The target is a bacterial WD-40-like beta propeller repeat-containing protein.

Target sequence: MFTFSVLSSGSHAQGNSHDIGADLIGQTPPGPTPELFAPGLVSTDNLEIEGVFAPGMTEFYFVRQVSGDVPKIYSFQYKDGDWQESIVGPRTGEVFISVDGKTMYLGNEYRERTDSGWSEQKSLGSPFEDIPVMRLTASADGTYVFDERHEVGTIRYSRLVDGERQAPQAFSEEVNSGTFTAHPFIASDESYLIWDSERDDGYGDSDLYISFRQDDGSWGPAINMGDEINTEFEDAYGSVTPDGKYFFFHTINLSEPKANIFWVDAQIIENLRQAQ

Starting minibinder sequence: MKKGKLLFKLTYDQRIELKMIAKKNGMSLEDLLEFINEIFKEAGKTDEEVNEIFKNAWQEFLKELKEKLKERK

Co-folded model of the target and the binder:
């Protein structure tokens, strides 16, 4: 049994593994309007971007750039009854944790989970070793969906068919017709794709878009995620938590500059699906 | 005329930095990119030379760009 308490670690209840994730670094879950994630812990006066939870919801990874320094990967991990912050290392890629929790993808490289943490960083091999992959997300079926650091504007996928990695292919123009298209997130069951792009129907700089997979396996129209999510600033890097409950993204105010991580109840995705 | 042909390709991070510079100078990113194209055109740089500068001397380029923007005012 788990009992919620003030921000510090709550009381221990024997066998209460899944309820630990509801603590969410001591945060009250958001409602239908985006909220700054973990003020004073994750979201500070530094630049914070690229936030993702791992399966099991006891590990959160993000990038922080302290003024005058290089960006680094940080984590919060639940250990010994408390959430502990650490520096994982230099920003060698954009973190995505596989659905089974065993692989940390970092662009065109990866690390394997070990008893003590993560392995040394390894290449994904051909053909990805020759592609400057920026963000890679993966479905439960092993489909990679990714963009490129150096050729911003095209999202591609690579399926895994009978254990064989297929050659990358571009998504259709429904996904790729905007400019500066980036940061794809594929749902674990491949039922939707989220990305950011600059399009004529946007609210300013980049906006977040979603497409739902259709019954025939094609991708539906690009849907602007709306003005509850998108602002006049750079809105980017969408992801849904592994438990399916929360939508994360970050917003960059280019004028200050300031970058912060936001979260909202993932019901907004089902609302968009039903309104289509 | 070919639409969207640039002398150079930008990484995502480079584009964000240029967007910040453009905003500080009251310009769109497109206007700033045209200004940058004119700088390299006047200097007689090839596409290859420009891409090499962006790959190997990005921070020096940004410093010079900011100076040129001040001179334009």

All structures here are predictions, and every verdict on binding is computed from them rather than measured.

## Variant 1: Arg15Glu, Ile16Ala, Lys19Glu

These replacements lie in the binder's first helix. Arg15 forms a salt bridge with the target's Glu198 and rests against Phe180. Ile16 touches the target's Glu234, while Lys19 pairs with Glu198, Asp205 and Glu234 and contacts Leu254.

The variant ranks far lower than the starting design, with no reliable docking. Glutamates facing an acidic patch are probably repelled, though the smaller Ala16 may also contribute.

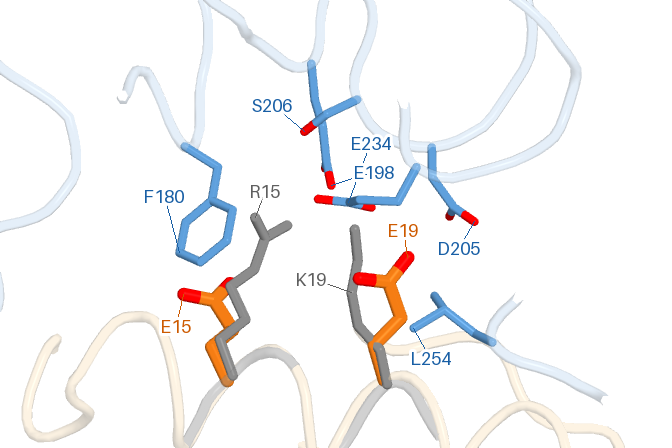
Lys19Glu and Arg15Glu, overlaid on the earlier pose near target Glu198, Asp205 and Glu234, with old side chains gray, new ones orange and target residues blue. These views use one predicted model apiece and draw its polar contacts as dashes; the text counts only contacts that most of the models share.

## Variant 2: Tyr12Thr, Asp31Glu

Binder Tyr12, in the first helix, lies against the target's Met134, Val152, Phe180, Ala182 and His183, and its backbone hydrogen-bonds to that of Arg149. Asp31, in the second helix, has no lasting target contact.

The predicted loss is large, and the binder finds no dependable position. Threonine is probably too small to cover the surface that the aromatic ring does.

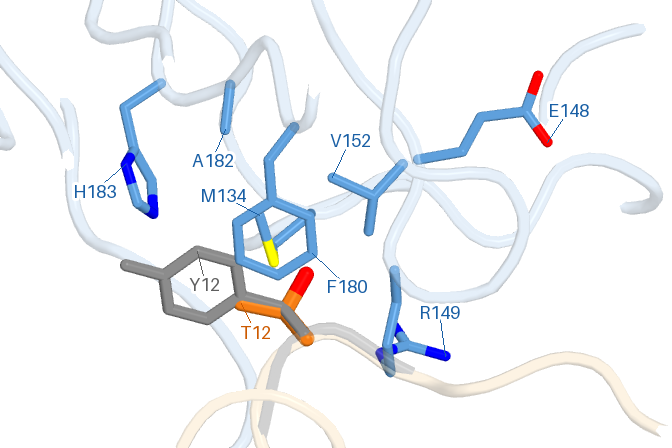
Tyr12Thr, overlaid on the earlier pose among target Met134, Phe180 and His183.

## Variant 3: Thr11Ile, Tyr12Thr, Asp13Tyr

Binder Thr11, just before the first helix, touches the target's Arg149 and His150. Tyr12 sits by the target's Met134 and His183, and Asp13 forms a salt bridge with Arg91.

This variant is predicted to bind much worse, and its placement is uncertain. It gives up both the ring at 12 and a charge pair, so no single cause can be assigned.

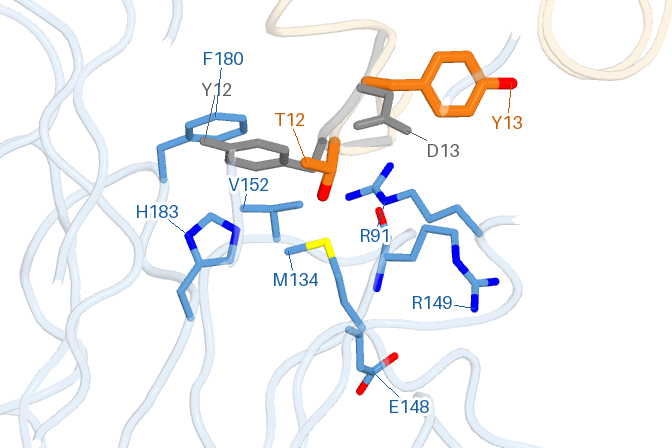
Tyr12Thr and Asp13Tyr, overlaid on the earlier pose near target Arg91, Met134 and His183.

## Variant 4: Tyr12Thr, Asn56Glu

The replacement of binder Tyr12 now accompanies one at Asn56, a third-helix residue without steady target contact.

Again the modelled interaction gets far weaker, with no trustworthy pose. Tyr12Thr is the common element in variants 2 to 4, which makes loss of the ring the likeliest explanation.

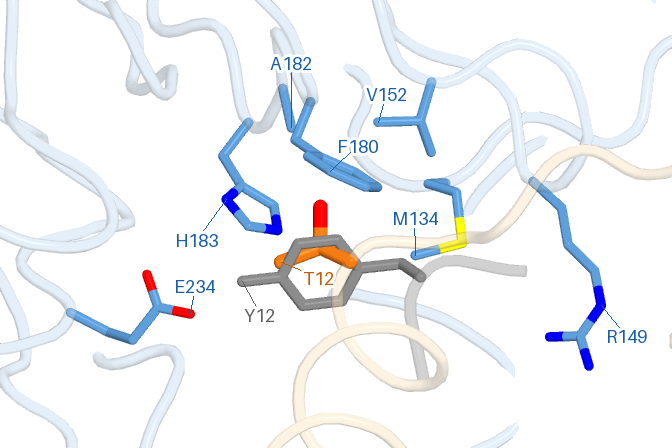
Tyr12Thr beside target Met134, Phe180 and His183.

## Variant 5: Lys9Gln, Gln59Leu

Lys9, in the binder's opening loop, forms a salt bridge with the target's Glu151. Gln59, in the fourth helix, makes no regular contact with the target.

The result is a large predicted gain, and this variant becomes the working design. Gln9 meets the target's Pro132, and Leu59 reaches Asp69 and Val70. The pose shifts, and binder Lys5 takes over the pairing with Glu151. Tyr12 leaves the target's Phe180, Ala182 and Arg149 backbone, gaining contact with Glu50 and a hydrogen bond to Glu234. Leucine plausibly adds a nonpolar foothold, but the effects of the two replacements cannot be separated.

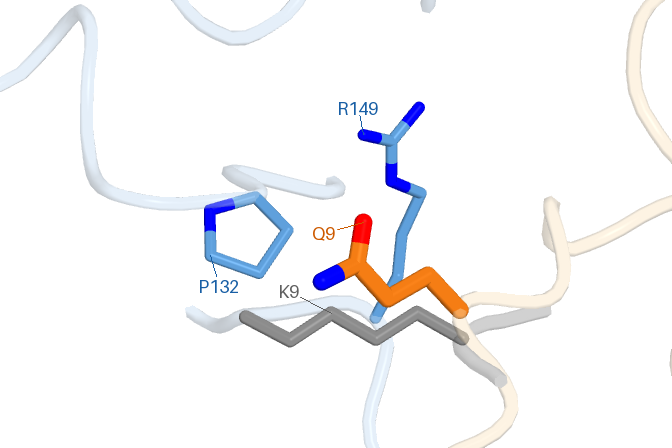
Lys9Gln near target Pro132 and Arg149, with the old binder overlaid on the new pose.

## Variant 6: Thr11Ser, Ile16Pro, Lys19Arg

In the working design, Thr11 only brushes the target's Arg91, Met134 and Arg149. Ile16 lies against the target's Ile49 and Ile252, and Lys19 pairs with Glu198 and Glu234 beside Leu254.

The combination is predicted to be very harmful, leaving no credible docking. Proline lacks the backbone NH that a helix needs and may distort this one, although the milder replacements could share the blame.

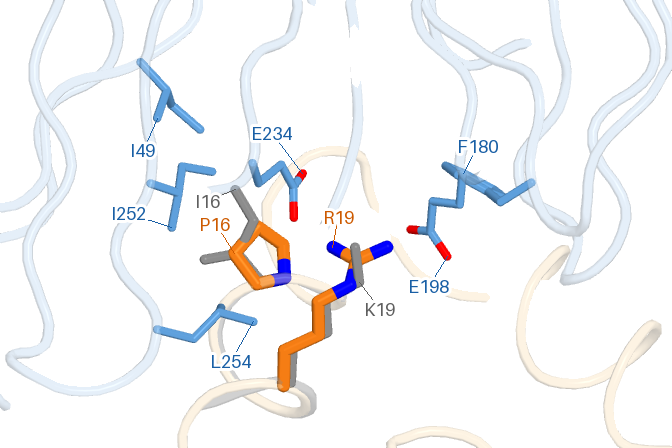
Lys19Arg and Ile16Pro, overlaid on the earlier pose near target Ile49, Glu198, Glu234 and Ile252.

## Variant 7: Gln9Glu, Asp47Ser, Leu59Lys

Binder Gln9 touches the target's Pro132, and Leu59 touches Asp69 and Val70. Asp47, in the third helix, has no steady partner on the target.

The variant ranks far below the working design, and the pose moves. Glu9 merely grazes the target's Glu151, while Ser47 and Lys59 hold no contact. Binder Lys19 and Lys23 pair with the target's Asp205, but Lys5 loses Glu151. Losing the leucine contact and bringing like charges together are both plausible costs.

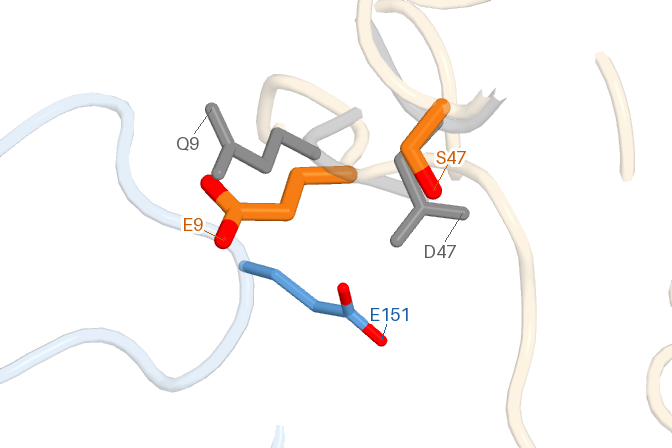
Gln9Glu and Asp47Ser, with target Glu151 drawn and the old binder overlaid on the new pose.

## Variant 8: Asp13Thr, Met20Ile, Asp31Glu

Binder Asp13 contacts the target's Pro71 and forms a salt bridge with Arg91. Met20, farther along the first helix, touches the target's Leu47, Leu254 and Pro257. Asp31 has no persistent contact.

The modelled interaction gets stronger, and all three replacements enter the working design. Thr13 stays against Pro71 and Arg91 without the salt bridge, Ile20 keeps Leu254 and Pro257, and Glu31 remains free. Contacts are lost rather than gained, including binder Ile16 with target Ile49, so they do not explain the improvement.

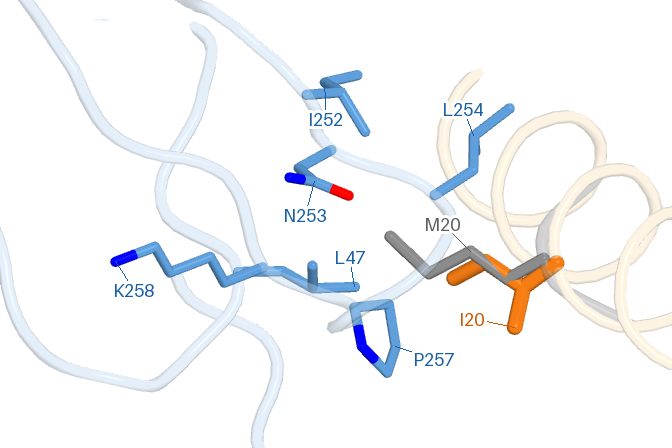
Met20Ile near target Leu47, Leu254 and Pro257.

## Variant 9: Leu10Val, Tyr12Lys, Lys19Arg

Leu10, in the binder's opening loop, lightly touches the target's Met134 and Arg149. Tyr12 now sits among the target's Ile49, Glu50, Met134, His183 and His250, hydrogen-bonding to Glu234 and His250. Lys19 retains its acidic partners.

Predicted binding is far worse, and no convincing pose emerges. A flexible, charged lysine probably substitutes poorly for a flat ring, even near glutamates. Lys19Arg also appears in variant 6, however, and cannot be cleared.

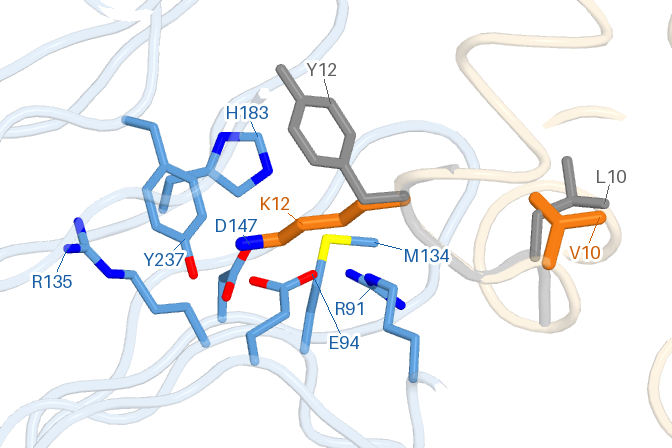
Tyr12Lys and Leu10Val, overlaid on the earlier pose near target Glu94, Met134 and His183.

## Variant 10: Tyr12Thr, Glu17Asp

Binder Tyr12 occupies the same site, and Glu17, in the first helix, lies against the target's Gln65 and hydrogen-bonds to it.

This pair ranks lower, though the binder still docks. Thr12 hydrogen-bonds to the target's Glu94 and His183, and Asp17 keeps the bond to Gln65. Binder Ile16 regains the target's Ile49, while Ile20 loses Leu254. The new polar bonds apparently fail to make up for the ring's broad contact.

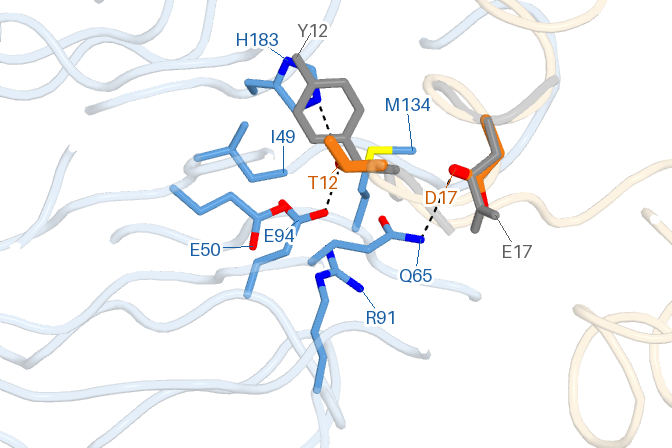
Tyr12Thr and Glu17Asp near target Gln65, Glu94 and His183.

## Variant 11: Leu6Phe, Gln9Phe, Lys23Arg

In the binder's opening loop, Leu6 skims the target's Glu151, and Gln9 contacts Pro132 and Arg149, hydrogen-bonding to the latter through its backbone. Lys23, in the first helix, rests on the target's Leu254.

Together these are predicted to be harmless but no help, so the working design stays. Phe6 has no steady contact. Phe9 keeps Pro132 and the backbone bond, which may explain why so different a side chain is tolerated. Arg23 adds the target's Ser255 and a salt bridge to Asp205, without net benefit.

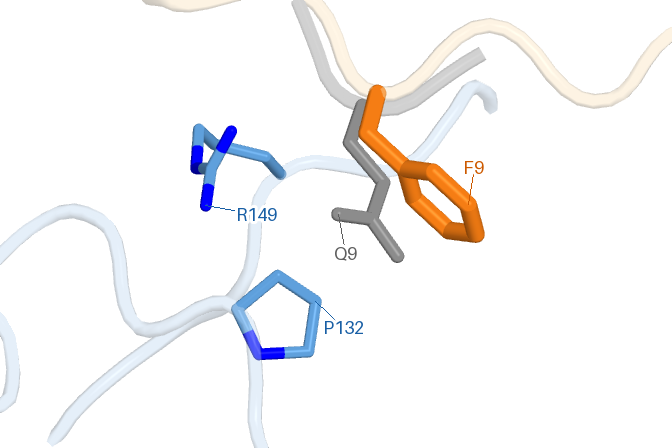
Gln9Phe beside target Pro132 and Arg149.

## Variant 12: Gly4Glu, Glu67Lys

Neither Gly4, in the binder's opening loop, nor Glu67, in its fourth helix, has a lasting target contact.

The modelled interaction is essentially unchanged, and neither replacement is kept. Binder Tyr12 picks up the target's Tyr237, but the new side chains engage nothing, which probably explains why their charges matter little.

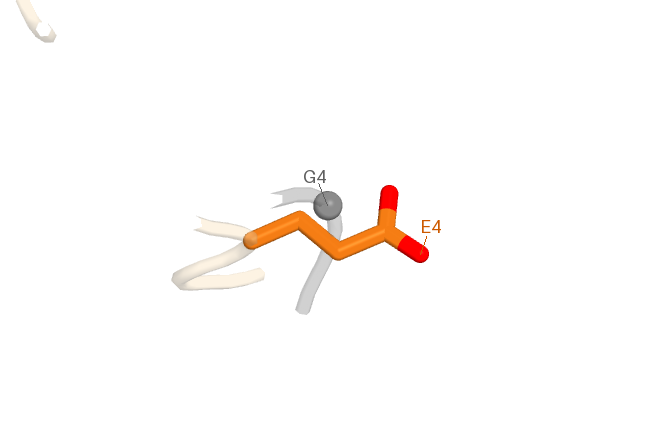
Gly4Glu, with no target residue close enough to draw.

## Variant 13: Thr11Ser, Thr13Asp

Binder Thr11 is in glancing contact with the target's Arg91, Met134 and Arg149, while Thr13 lies against Pro71 and Arg91.

A large predicted loss follows, with no reliable placement. Earlier designs dock with Asp13, whereas every variant that alters Thr11 lacks a dependable pose. Thr11 may help shape the start of the helix, but it is never changed alone, and its sparse contacts offer little explanation.

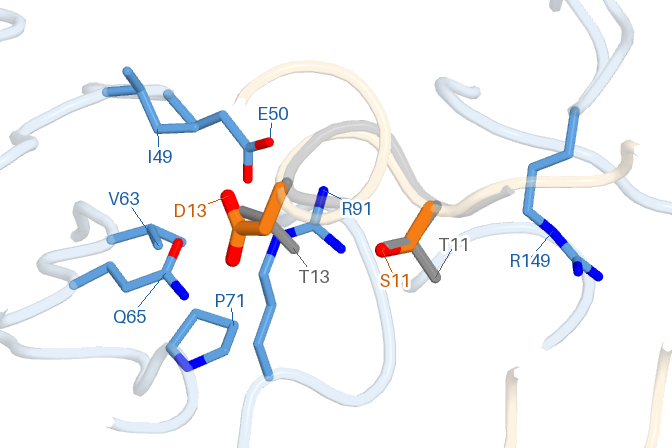
Thr13Asp and Thr11Ser, overlaid on the earlier pose near target Pro71, Arg91 and Arg149.

## Variant 14: Thr13Asp, Ile20Met, Leu59Lys

Binder Thr13 touches the target's Pro71 and Arg91, Ile20 touches Leu254 and Pro257, and Leu59 touches Val70.

The variant is predicted to bind much worse. Asp13 recovers its salt bridge to Arg91 and Met20 regains Leu47, while Lys59 trades Val70 for a hydrogen bond to the backbone of the target's Gly68. Asp13 and Met20 both belong to the well-ranked variant 5, so suspicion falls mainly on Lys59, echoing variant 7.

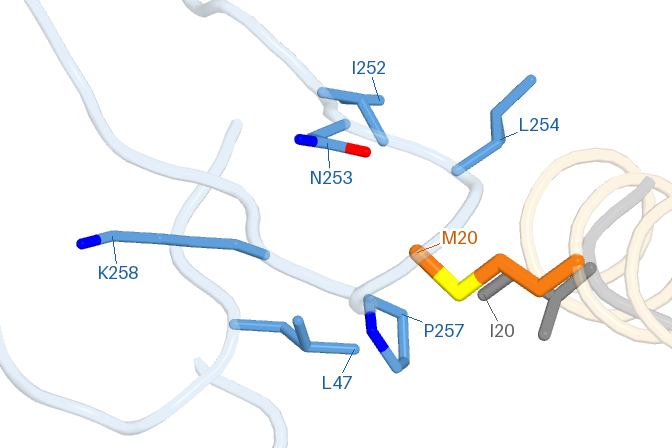
Ile20Met near target Leu47, Leu254 and Pro257.

## Variant 15: Gln9Glu, Tyr12Asn, Ser28Thr

Binder Gln9 contacts the target's Pro132 and Arg149, and Tyr12 spans the site from Ile49 to Met134 and His250. Ser28, in a binder loop, has no steady target contact.

The modelled interaction gets weaker. Glu9 forms a salt bridge with Arg149, and Thr28 stays free. Asn12 hydrogen-bonds to the target's Glu50 and His183 but no longer reaches Met134, Glu234 or His250. Binder Arg15 also loses its bridge to the target's Glu198. Once more, a small polar residue seems unable to replace tyrosine.

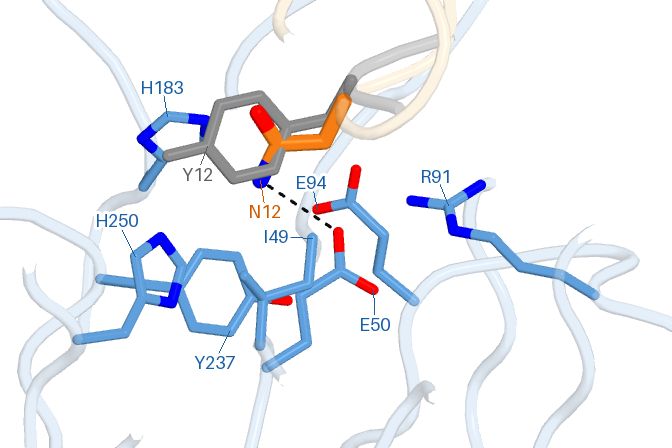
Tyr12Asn near target Ile49, Glu50 and His183.

## The resulting design

Variant 8 is the best overall, carrying Lys9Gln, Asp13Thr, Met20Ile, Asp31Glu and Gln59Leu. Its interface is confidently modelled, and it is predicted to bind far better than the starting design.

Final sequence: MKKGKLLFQLTYTQRIELKIIAKKNGMSLEELLEFINEIFKEAGKTDEEVNEIFKNAWLEFLKELKEKLKERK

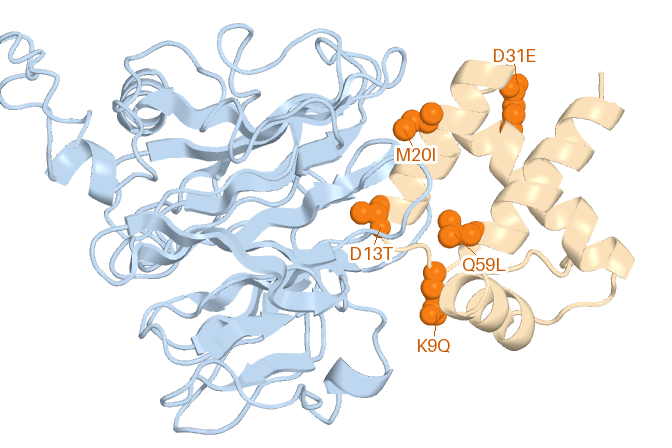
The final complex, with the target pale blue, the binder pale orange and side chains that differ from the start shown as orange spheres.

The predictions favor an interface built on the binder's first helix, with tyrosine at 12 supplying a ring for the target's Ile49, Met134 and His183 and hydrogen bonds to Glu234 and His250. They favor positive Arg15 and Lys19 facing the target's Glu198 and Glu234, and nonpolar side chains at 16, 20 and 59 against Ile252, Leu254, Pro257 and Val70. Threonine is the best-supported choice at 11 and 13, while position 9 appears to accept glutamine or phenylalanine.

Although these lessons all come from combined replacements, the predictions argue against small or charged residues at 12, acids at 15 and 19, proline at 16 and lysine at 59. On this target, an extra salt bridge is no guarantee of a predicted gain, especially when nonpolar contact is lost elsewhere.